# Side-chain replacements in a nanobody modelled against an archaeal DUF5615 domain-containing protein

Target sequence: MILDIILDVNIPKKVKKMNNGTRVLHIGDVDTTMSDDDILHITSKFNSLIVTHDRKLALRASKKYRALYLKRNLSAQQIATCLDRNKKILKHASLFCSAEDCSNCS

Starting nanobody (VHH), numbered sequentially along the chain: EVQLVESGGGLVQAGGSLGLSCSASGLDFDINIMGWYRQAPGKQREFVARILGDSVTKYADTVKGRFTISRDNAKNTVYLQMNSLKPEDTAVYYCSSKDVFDNQYWGQGTLVTVSS

Folding the sequences together gives this model.
Amino acid sequence: MILDIILDVNIPKKVKKMNNGTRVLHIGDVDTTMSDDDILHITSKFNSLIVTHDRKLALRASKKYRALYLKRNLSAQQIATCLDRNKKILKHASLFCSAEDCSNCS
Amino acid sequence: EVQLVESGGGLVQAGGSLGLSCSASGLDFDINIMGWYRQAPGKQREFVARILGDSVTKYADTVKGRFTISRDNAKNTVYLQMNSLKPEDTAVYYCSSKDVFDNQYWGQGTLVTVSS
Repeated sequence: MILDIILDVNIPKKVKKMNNGTRVLHIGDVDTTMSDDDILHITSKFNSLIVTHDRKLALRASKKYRALYLKRNLSAQQIATCLDRNKKILKHASLFCSAEDCSNCS
Repeated sequence: EVQLVESGGGLVQAGGSLGLSCSASGLDFDINIMGWYRQAPGKQREFVARILGDSVTKYADTVKGRFTISRDNAKNTVYLQMNSLKPEDTAVYYCSSKDVFDNQYWGQGTLVTVSS
């Protein structure tokens, strides 16, 4: 039983509904003011990919866990497409990923 | 089938304490957001507390410092310890669960009455 993706508060909640078959938690469903320490604790507990517009959080998470940094100007549909395109790579290849233009993870 | 069963409600004097529990079945208890809501007569149901994982919690401002949510994953049970109770805490208390697909489930509720 796996929680695949954790969406930080700054990611639109609609993205949860656009990822069929993927188990997604949005931090805003728990606490919109959740501290970075608690976010990292939950990420560790469920061995999830953290997705955020906060580069500092993503870099900190990537010391041990998978993290995806995204630009703030992406729509929910662009984010969902980006996650679908990159989910195999993010599971296997890299602790830190930046998909600023959502073409690939670098 | 998801079932949430609350217990522990009753009558208590202002300033007193009461513990509620909610037994859950038919769901992925560990990864679901577990919580408590309450509804006073003539009012809308309002958020009280929620918990994710073993220790990540959120409380309504009106109960912060007085109420504590906790969980026991071995028993699939979530708890609400209510201290320093006030007449304003009188309500039907509902256990809730939200799964990773955004489905929300509710118990039937347990009545807490706080008399002055």

All structures and binding outcomes below were predicted from modelled interfaces, and none was measured.

## Trial 1

Leu52Lys, in CDR2, was predicted to disfavor complex formation strongly. Leu52 had rested against target Leu25, Val30 and Ile42, whereas the variant could not be placed reliably. Burying a charged amine among these nonpolar side chains was probably costly. The starting design remained the current lead.

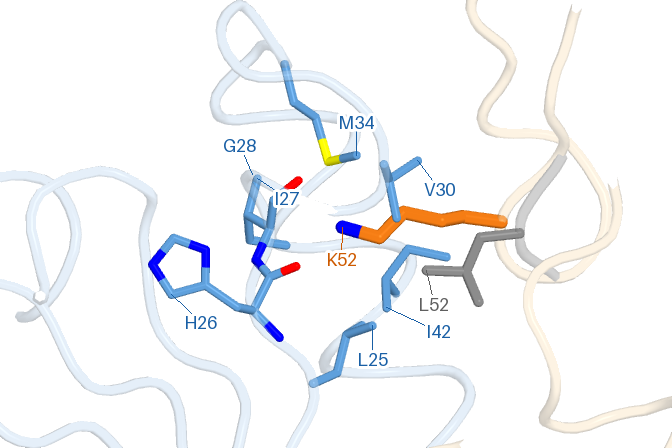
Leu52Lys laid onto the earlier pose near target Leu25, Val30 and Ile42, with the old side chain gray, the new one orange and target residues blue. In every panel, a dashed line is a polar contact in that particular model; some don't hold up in repeat predictions, and the text doesn't count them.

## Trial 2

Leu52Phe and Gly53Thr, both in CDR2, greatly weakened predicted affinity and were dropped. Leu52 had occupied the nonpolar patch, and Gly53 had only grazed target Ile42, Lys45 and Phe46. Both replacements added bulk, but with no dependable pose, this trial alone could not implicate either.

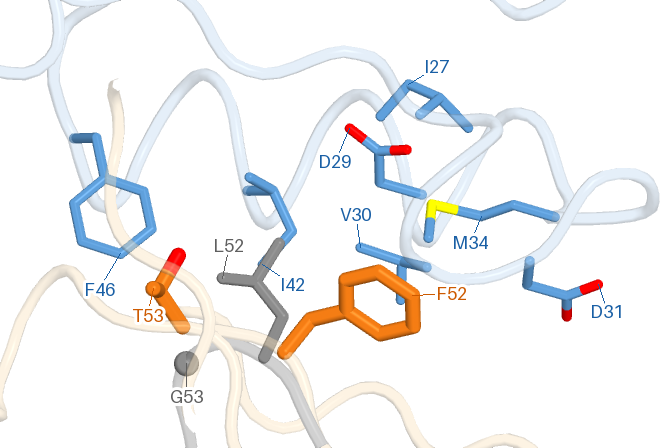
Leu52Phe and Gly53Thr laid onto the earlier pose near target Val30, Ile42 and Phe46.

## Trial 3

Val100Met with Phe101Glu, in CDR3, was computed to be highly unfavorable and was not kept. Val100 had lain against target Arg23, while Phe101 had brushed Thr22 and Arg23. A glutamate might have paired with that arginine, but no credible complex emerged, and the old contacts did not explain why.

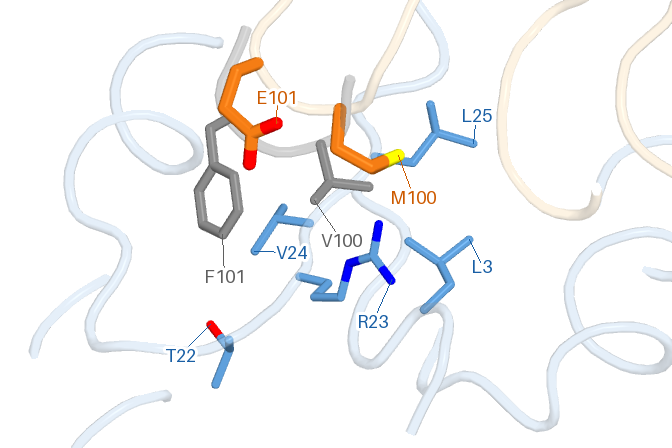
Val100Met and Phe101Glu beside target Thr22, Arg23 and Val24.

## Trial 4

After Ile31Thr in CDR1 and Asp102His in CDR3, predicted affinity was much lower, and the current lead stood. Ile31 had contacted target Met1 and Phe46. Asp102 had formed a salt bridge with target Lys16, despite lying near the like-charged Asp29. The variant, whose position was uncertain, gave up both nonpolar surface and a negative charge, and either could have mattered.

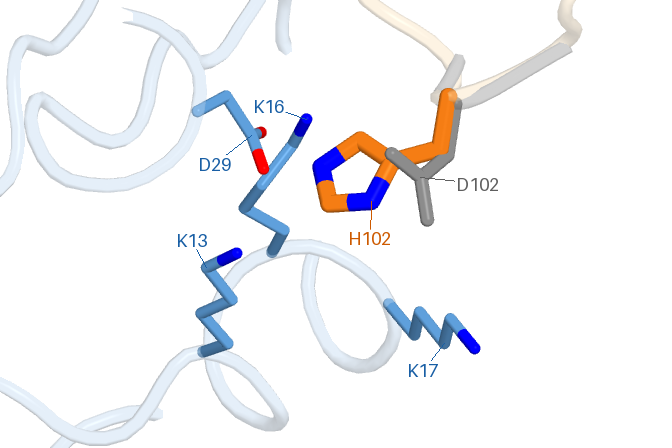
Asp102His laid onto the earlier pose near target Lys16, Lys17 and Asp29.

## Trial 5

If tested, Gly53Asp with Asp102Trp would be expected to fall far behind the current lead, so neither was retained. The pair put an acid where glycine had skimmed target Lys45, and a bulky neutral ring in place of the acid paired with target Lys16. No trustworthy pose was obtained, and the two effects could not be separated.

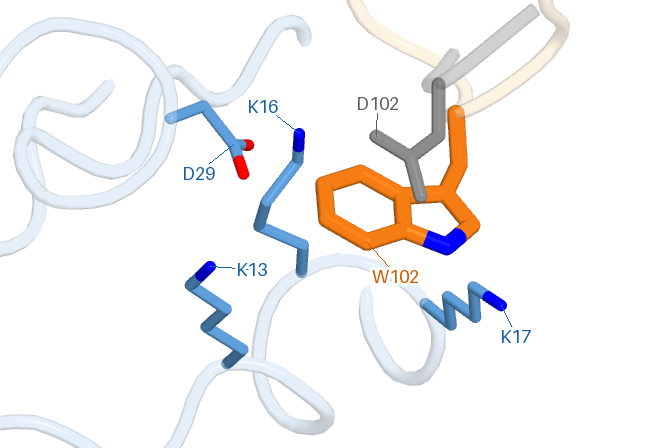
Asp102Trp near target Lys16, Lys17 and Asp29.

## Trial 6

In the Val56Tyr, Thr57Met and Lys58Ser variant of CDR2, predicted recognition was poorer than in the current lead, which was kept. Val56 had fitted against target Met34, Asp38 and Ile42. Thr57 had made only marginal contact with target Asp31, with which Lys58 formed a salt bridge. The binding mode became uncertain, possibly through crowding by tyrosine or loss of the ion pair.

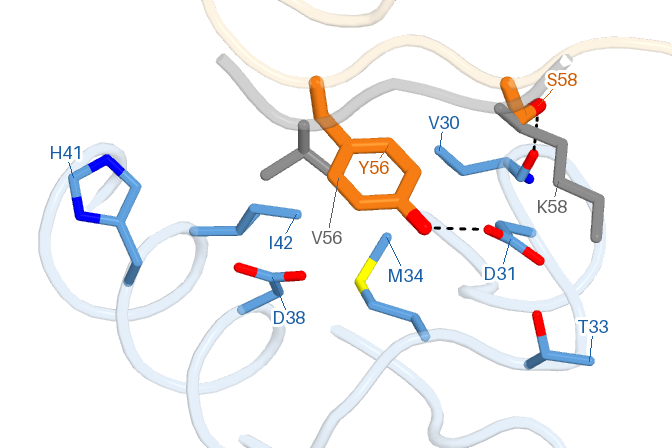
Val56Tyr and Lys58Ser near target Asp31, Met34, Asp38 and Ile42.

## Trial 7

Asp102Tyr was predicted to disfavor complex formation strongly and was discarded. The aspartate had paired with target Lys16, and the tyrosine variant had no well-defined pose. Because this replacement was made alone, it showed that position 102 was sensitive. A large neutral ring apparently suited these charged surroundings less well than a short acid.

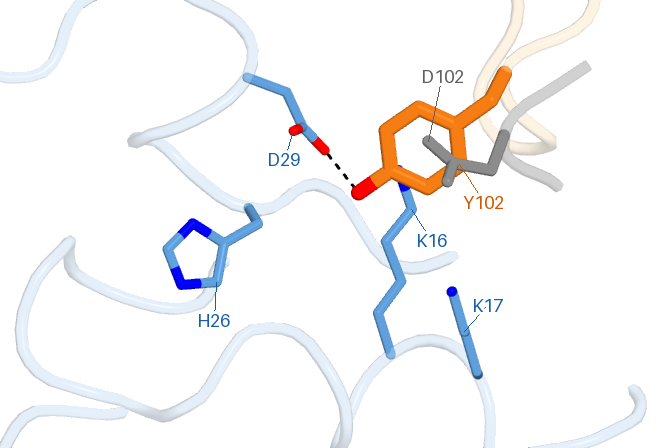
Asp102Tyr near target Lys16, Lys17 and Asp29.

## Trial 8

Asp54Tyr, Lys58Val and Asp102Glu together sharply weakened predicted affinity, leaving the current lead unchanged. Tyrosine displaced an aspartate hydrogen-bonded to target His41, and valine removed the charge paired with target Asp31. Glutamate kept the charge facing target Lys16 but lengthened the side chain. The complex was not modelled convincingly, and the glutamate could not be judged separately.

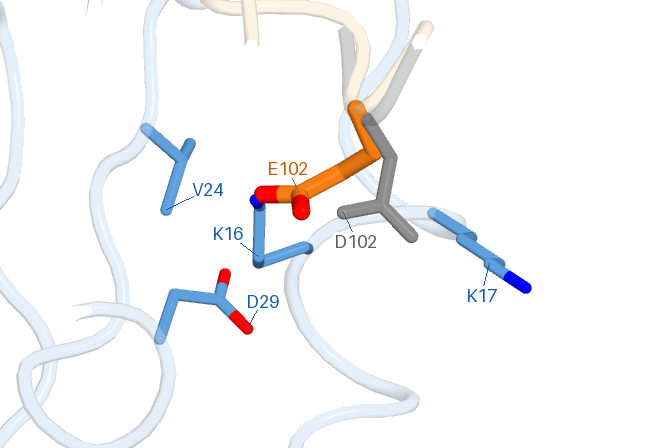
Asp102Glu laid onto the earlier pose near target Lys16, Lys17 and Asp29.

## Trial 9

Leu52Phe alone was computed to be favorable, and this variant became the current lead. Phenylalanine preserved leucine's contacts with target Leu25, Val30 and Ile42 and also reached Phe46, suggesting that the larger ring filled the nonpolar patch more completely. Binder Lys98 additionally came to rest against target Asp29. By comparison, the loss in trial 2 pointed to Gly53Thr, at least alongside Phe52.

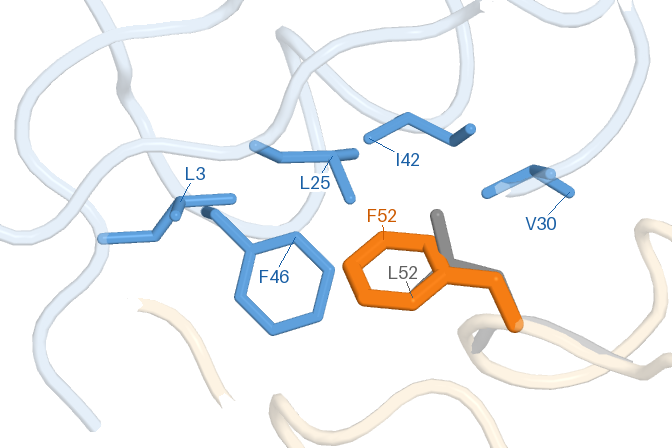
Leu52Phe among target Leu25, Val30, Ile42 and Phe46.

## Trial 10

After Ile31Val and Asp102Ser, predicted affinity was lower, and both were set aside. Valine kept isoleucine's contact with target Phe46 and added Met1. In the current lead, Asp102 had bridged to target Lys16 and Lys17, whereas serine made only a hydrogen bond to Lys16. The lost charge was the likelier cause, even though proximity to target Asp29 was no longer a liability, but neither replacement was isolated.

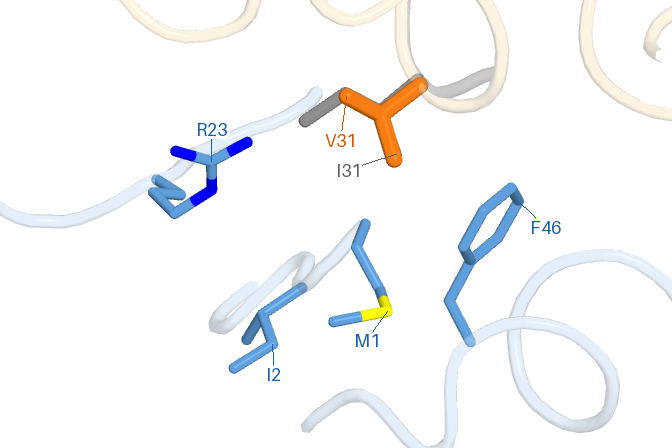
Ile31Val near target Met1, Arg23 and Phe46.

## Trial 11

If tested, Phe101Leu would be expected to trail the current lead, so phenylalanine was retained. Its ring had lain against target Arg23, while leucine made no persistent contact with the target. A flat aromatic face probably complemented the arginine better than a shorter, branched side chain.

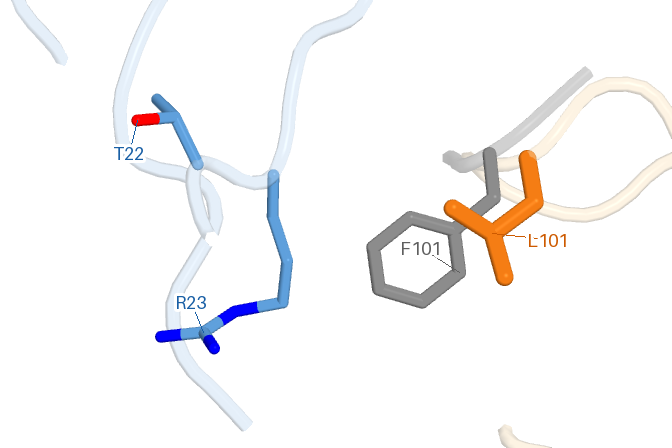
Phe101Leu beside target Thr22 and Arg23.

## Trial 12

In the Asp28Glu and Asp30Glu variant of CDR1, predicted recognition was improved, and it became the current lead. Asp28 had scarcely reached target Arg23, but Glu28 formed a salt bridge with it, plausibly because of the extra methylene. Position 30 stayed peripheral, adding glancing contacts with target Ile2 and Lys45 to that with Phe46. Binder Val100 also gained contact with target Val24. The individual contributions were not resolved.

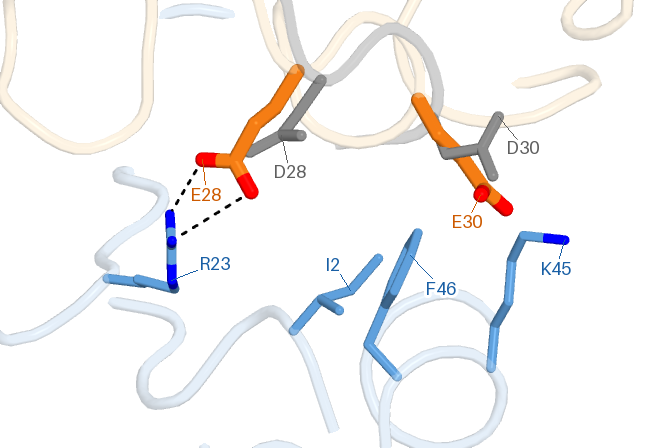
Asp28Glu and Asp30Glu near target Ile2, Arg23, Lys45 and Phe46.

## Trial 13

Ile33Val, Gly53Asp and Lys98Leu were together predicted to favor complex formation, and all three were carried forward. In CDR1, Val33 kept isoleucine's contacts with target Asp29 and Val30 but lost Leu25. Where glycine had made no lasting contact, Asp53 hydrogen-bonded to target His41 and formed a salt bridge with Lys45. In CDR3, Leu98 still lay against target Asp29, without lysine's salt bridge. Binder Glu30 and Ile31 also gained contact with target Met1.

The new polar interactions may have outweighed the losses, although no replacement could be credited alone. The accommodation of Asp53 here suggested that Asp102Trp had been the liability in trial 5, albeit in a different background.

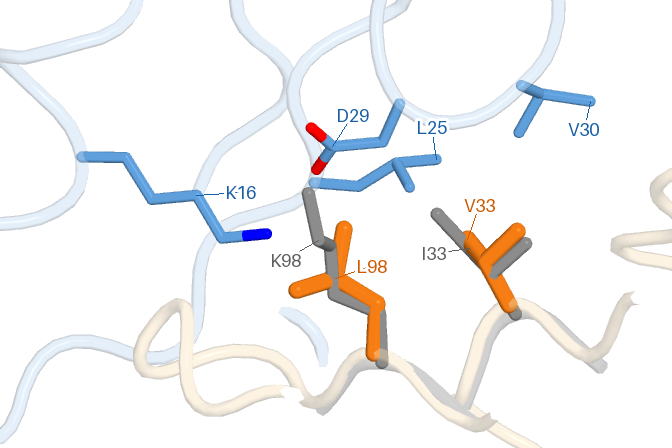
Ile33Val and Lys98Leu near target Leu25, Asp29 and Val30.

## Trial 14

Asp102Gly greatly weakened predicted affinity and was not adopted. Aspartate had made close contacts and salt bridges with target Lys16 and Lys17, which glycine only skimmed. Binder Val33 also lost contact with target Asp29. Removing the side chain probably cost both packing and electrostatic attraction, and may have loosened CDR3.

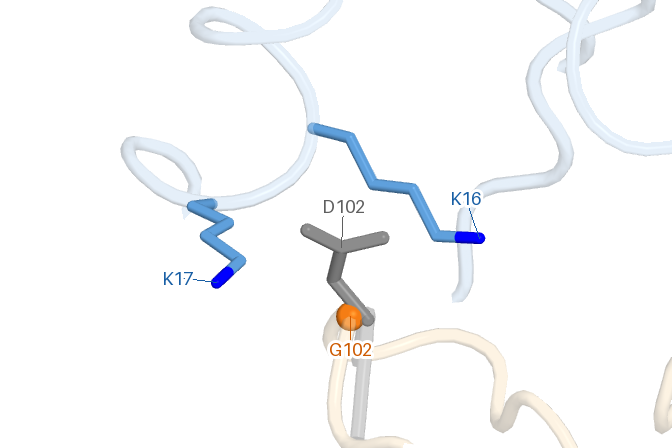
Asp102Gly beside target Lys16 and Lys17.

## Trial 15

Asn32Ser with Val100Ala was computed to be favorable, giving a new current lead. Neither side chain at CDR1 position 32 engaged the target consistently. Ala100 kept valine's contact with target Arg23 and its backbone hydrogen bond to the strand residue Val24, but no longer packed against Val24. Binder Glu28 and Ile31 gained packing against Arg23, perhaps because alanine left more room. Binder Asp102 lost both salt bridges, so these particular pairings were apparently dispensable, and the contacts explained the gain only partly.

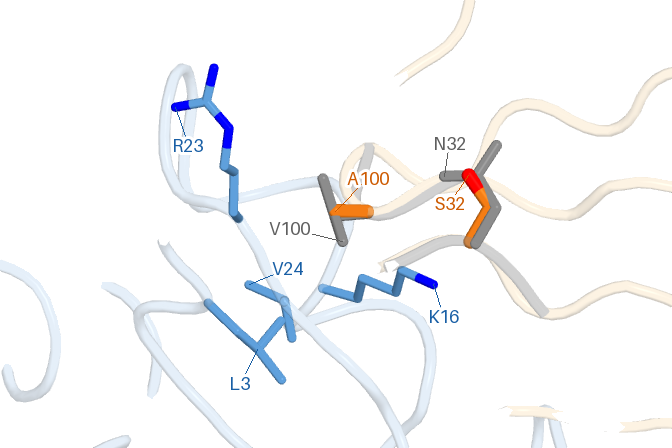
Val100Ala and Asn32Ser, with target Lys16, Arg23 and Val24.

## Trial 16

After Asp53Tyr, predicted affinity was much lower, and aspartate was retained. It had engaged target His41 and Lys45, whereas the tyrosine variant could not be positioned with confidence. The ring removed the charge and may have crowded the target helix carrying those residues.

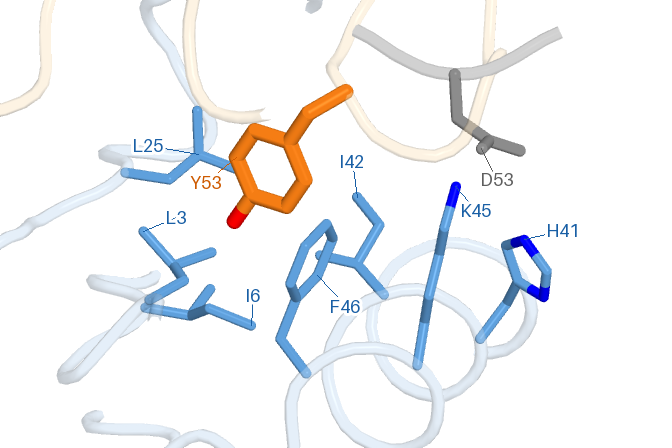
Asp53Tyr laid onto the earlier pose near target His41, Ile42, Lys45 and Phe46.

## Final design and predicted preferences of the target

The best design came from trial 15 and carried Asp28Glu, Asp30Glu, Asn32Ser, Ile33Val, Leu52Phe, Gly53Asp, Lys98Leu and Val100Ala. Its interface was modelled with confidence, and its predicted binding was far better than that of the starting design.

Final sequence: EVQLVESGGGLVQAGGSLGLSCSASGLEFEISVMGWYRQAPGKQREFVARIFDDSVTKYADTVKGRFTISRDNAKNTVYLQMNSLKPEDTAVYYCSSLDAFDNQYWGQGTLVTVSS

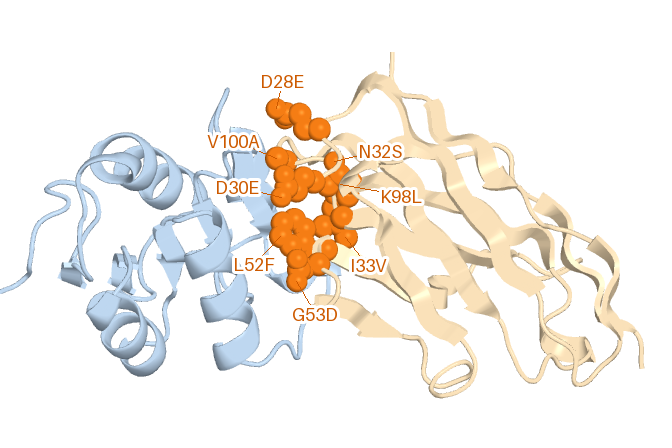
The whole final complex, with the target pale blue, the binder pale orange and side chains differing from the start as orange spheres.

The predictions favored an aromatic side chain at binder position 52, covering target Leu25, Val30, Ile42 and Phe46, with nonpolar Ile31, Val33 and Val56 on the surrounding surface. Binder Arg50 hydrogen-bonded to the backbone of target Asp29 and Val30, but was never varied.

Around this core, the preferred designs matched charges: binder Glu28 with target Arg23, binder Asp53 with target Lys45 and His41, and binder Lys58 with target Asp31. In CDR3 they had an aromatic Phe101 against target Arg23, a small Ala100 bonded through its backbone to target Val24, and Asp102 beside target Lys16. Support for positions 28, 31, 33, 56, 58 and 100 came only from combined replacements.

The predictions argued against lysine at binder position 52, threonine or tyrosine at 53, and leucine at 101. They also favored leaving Asp102 in place, since every variant that replaced it fared worse, even though its salt bridges were absent from the final model.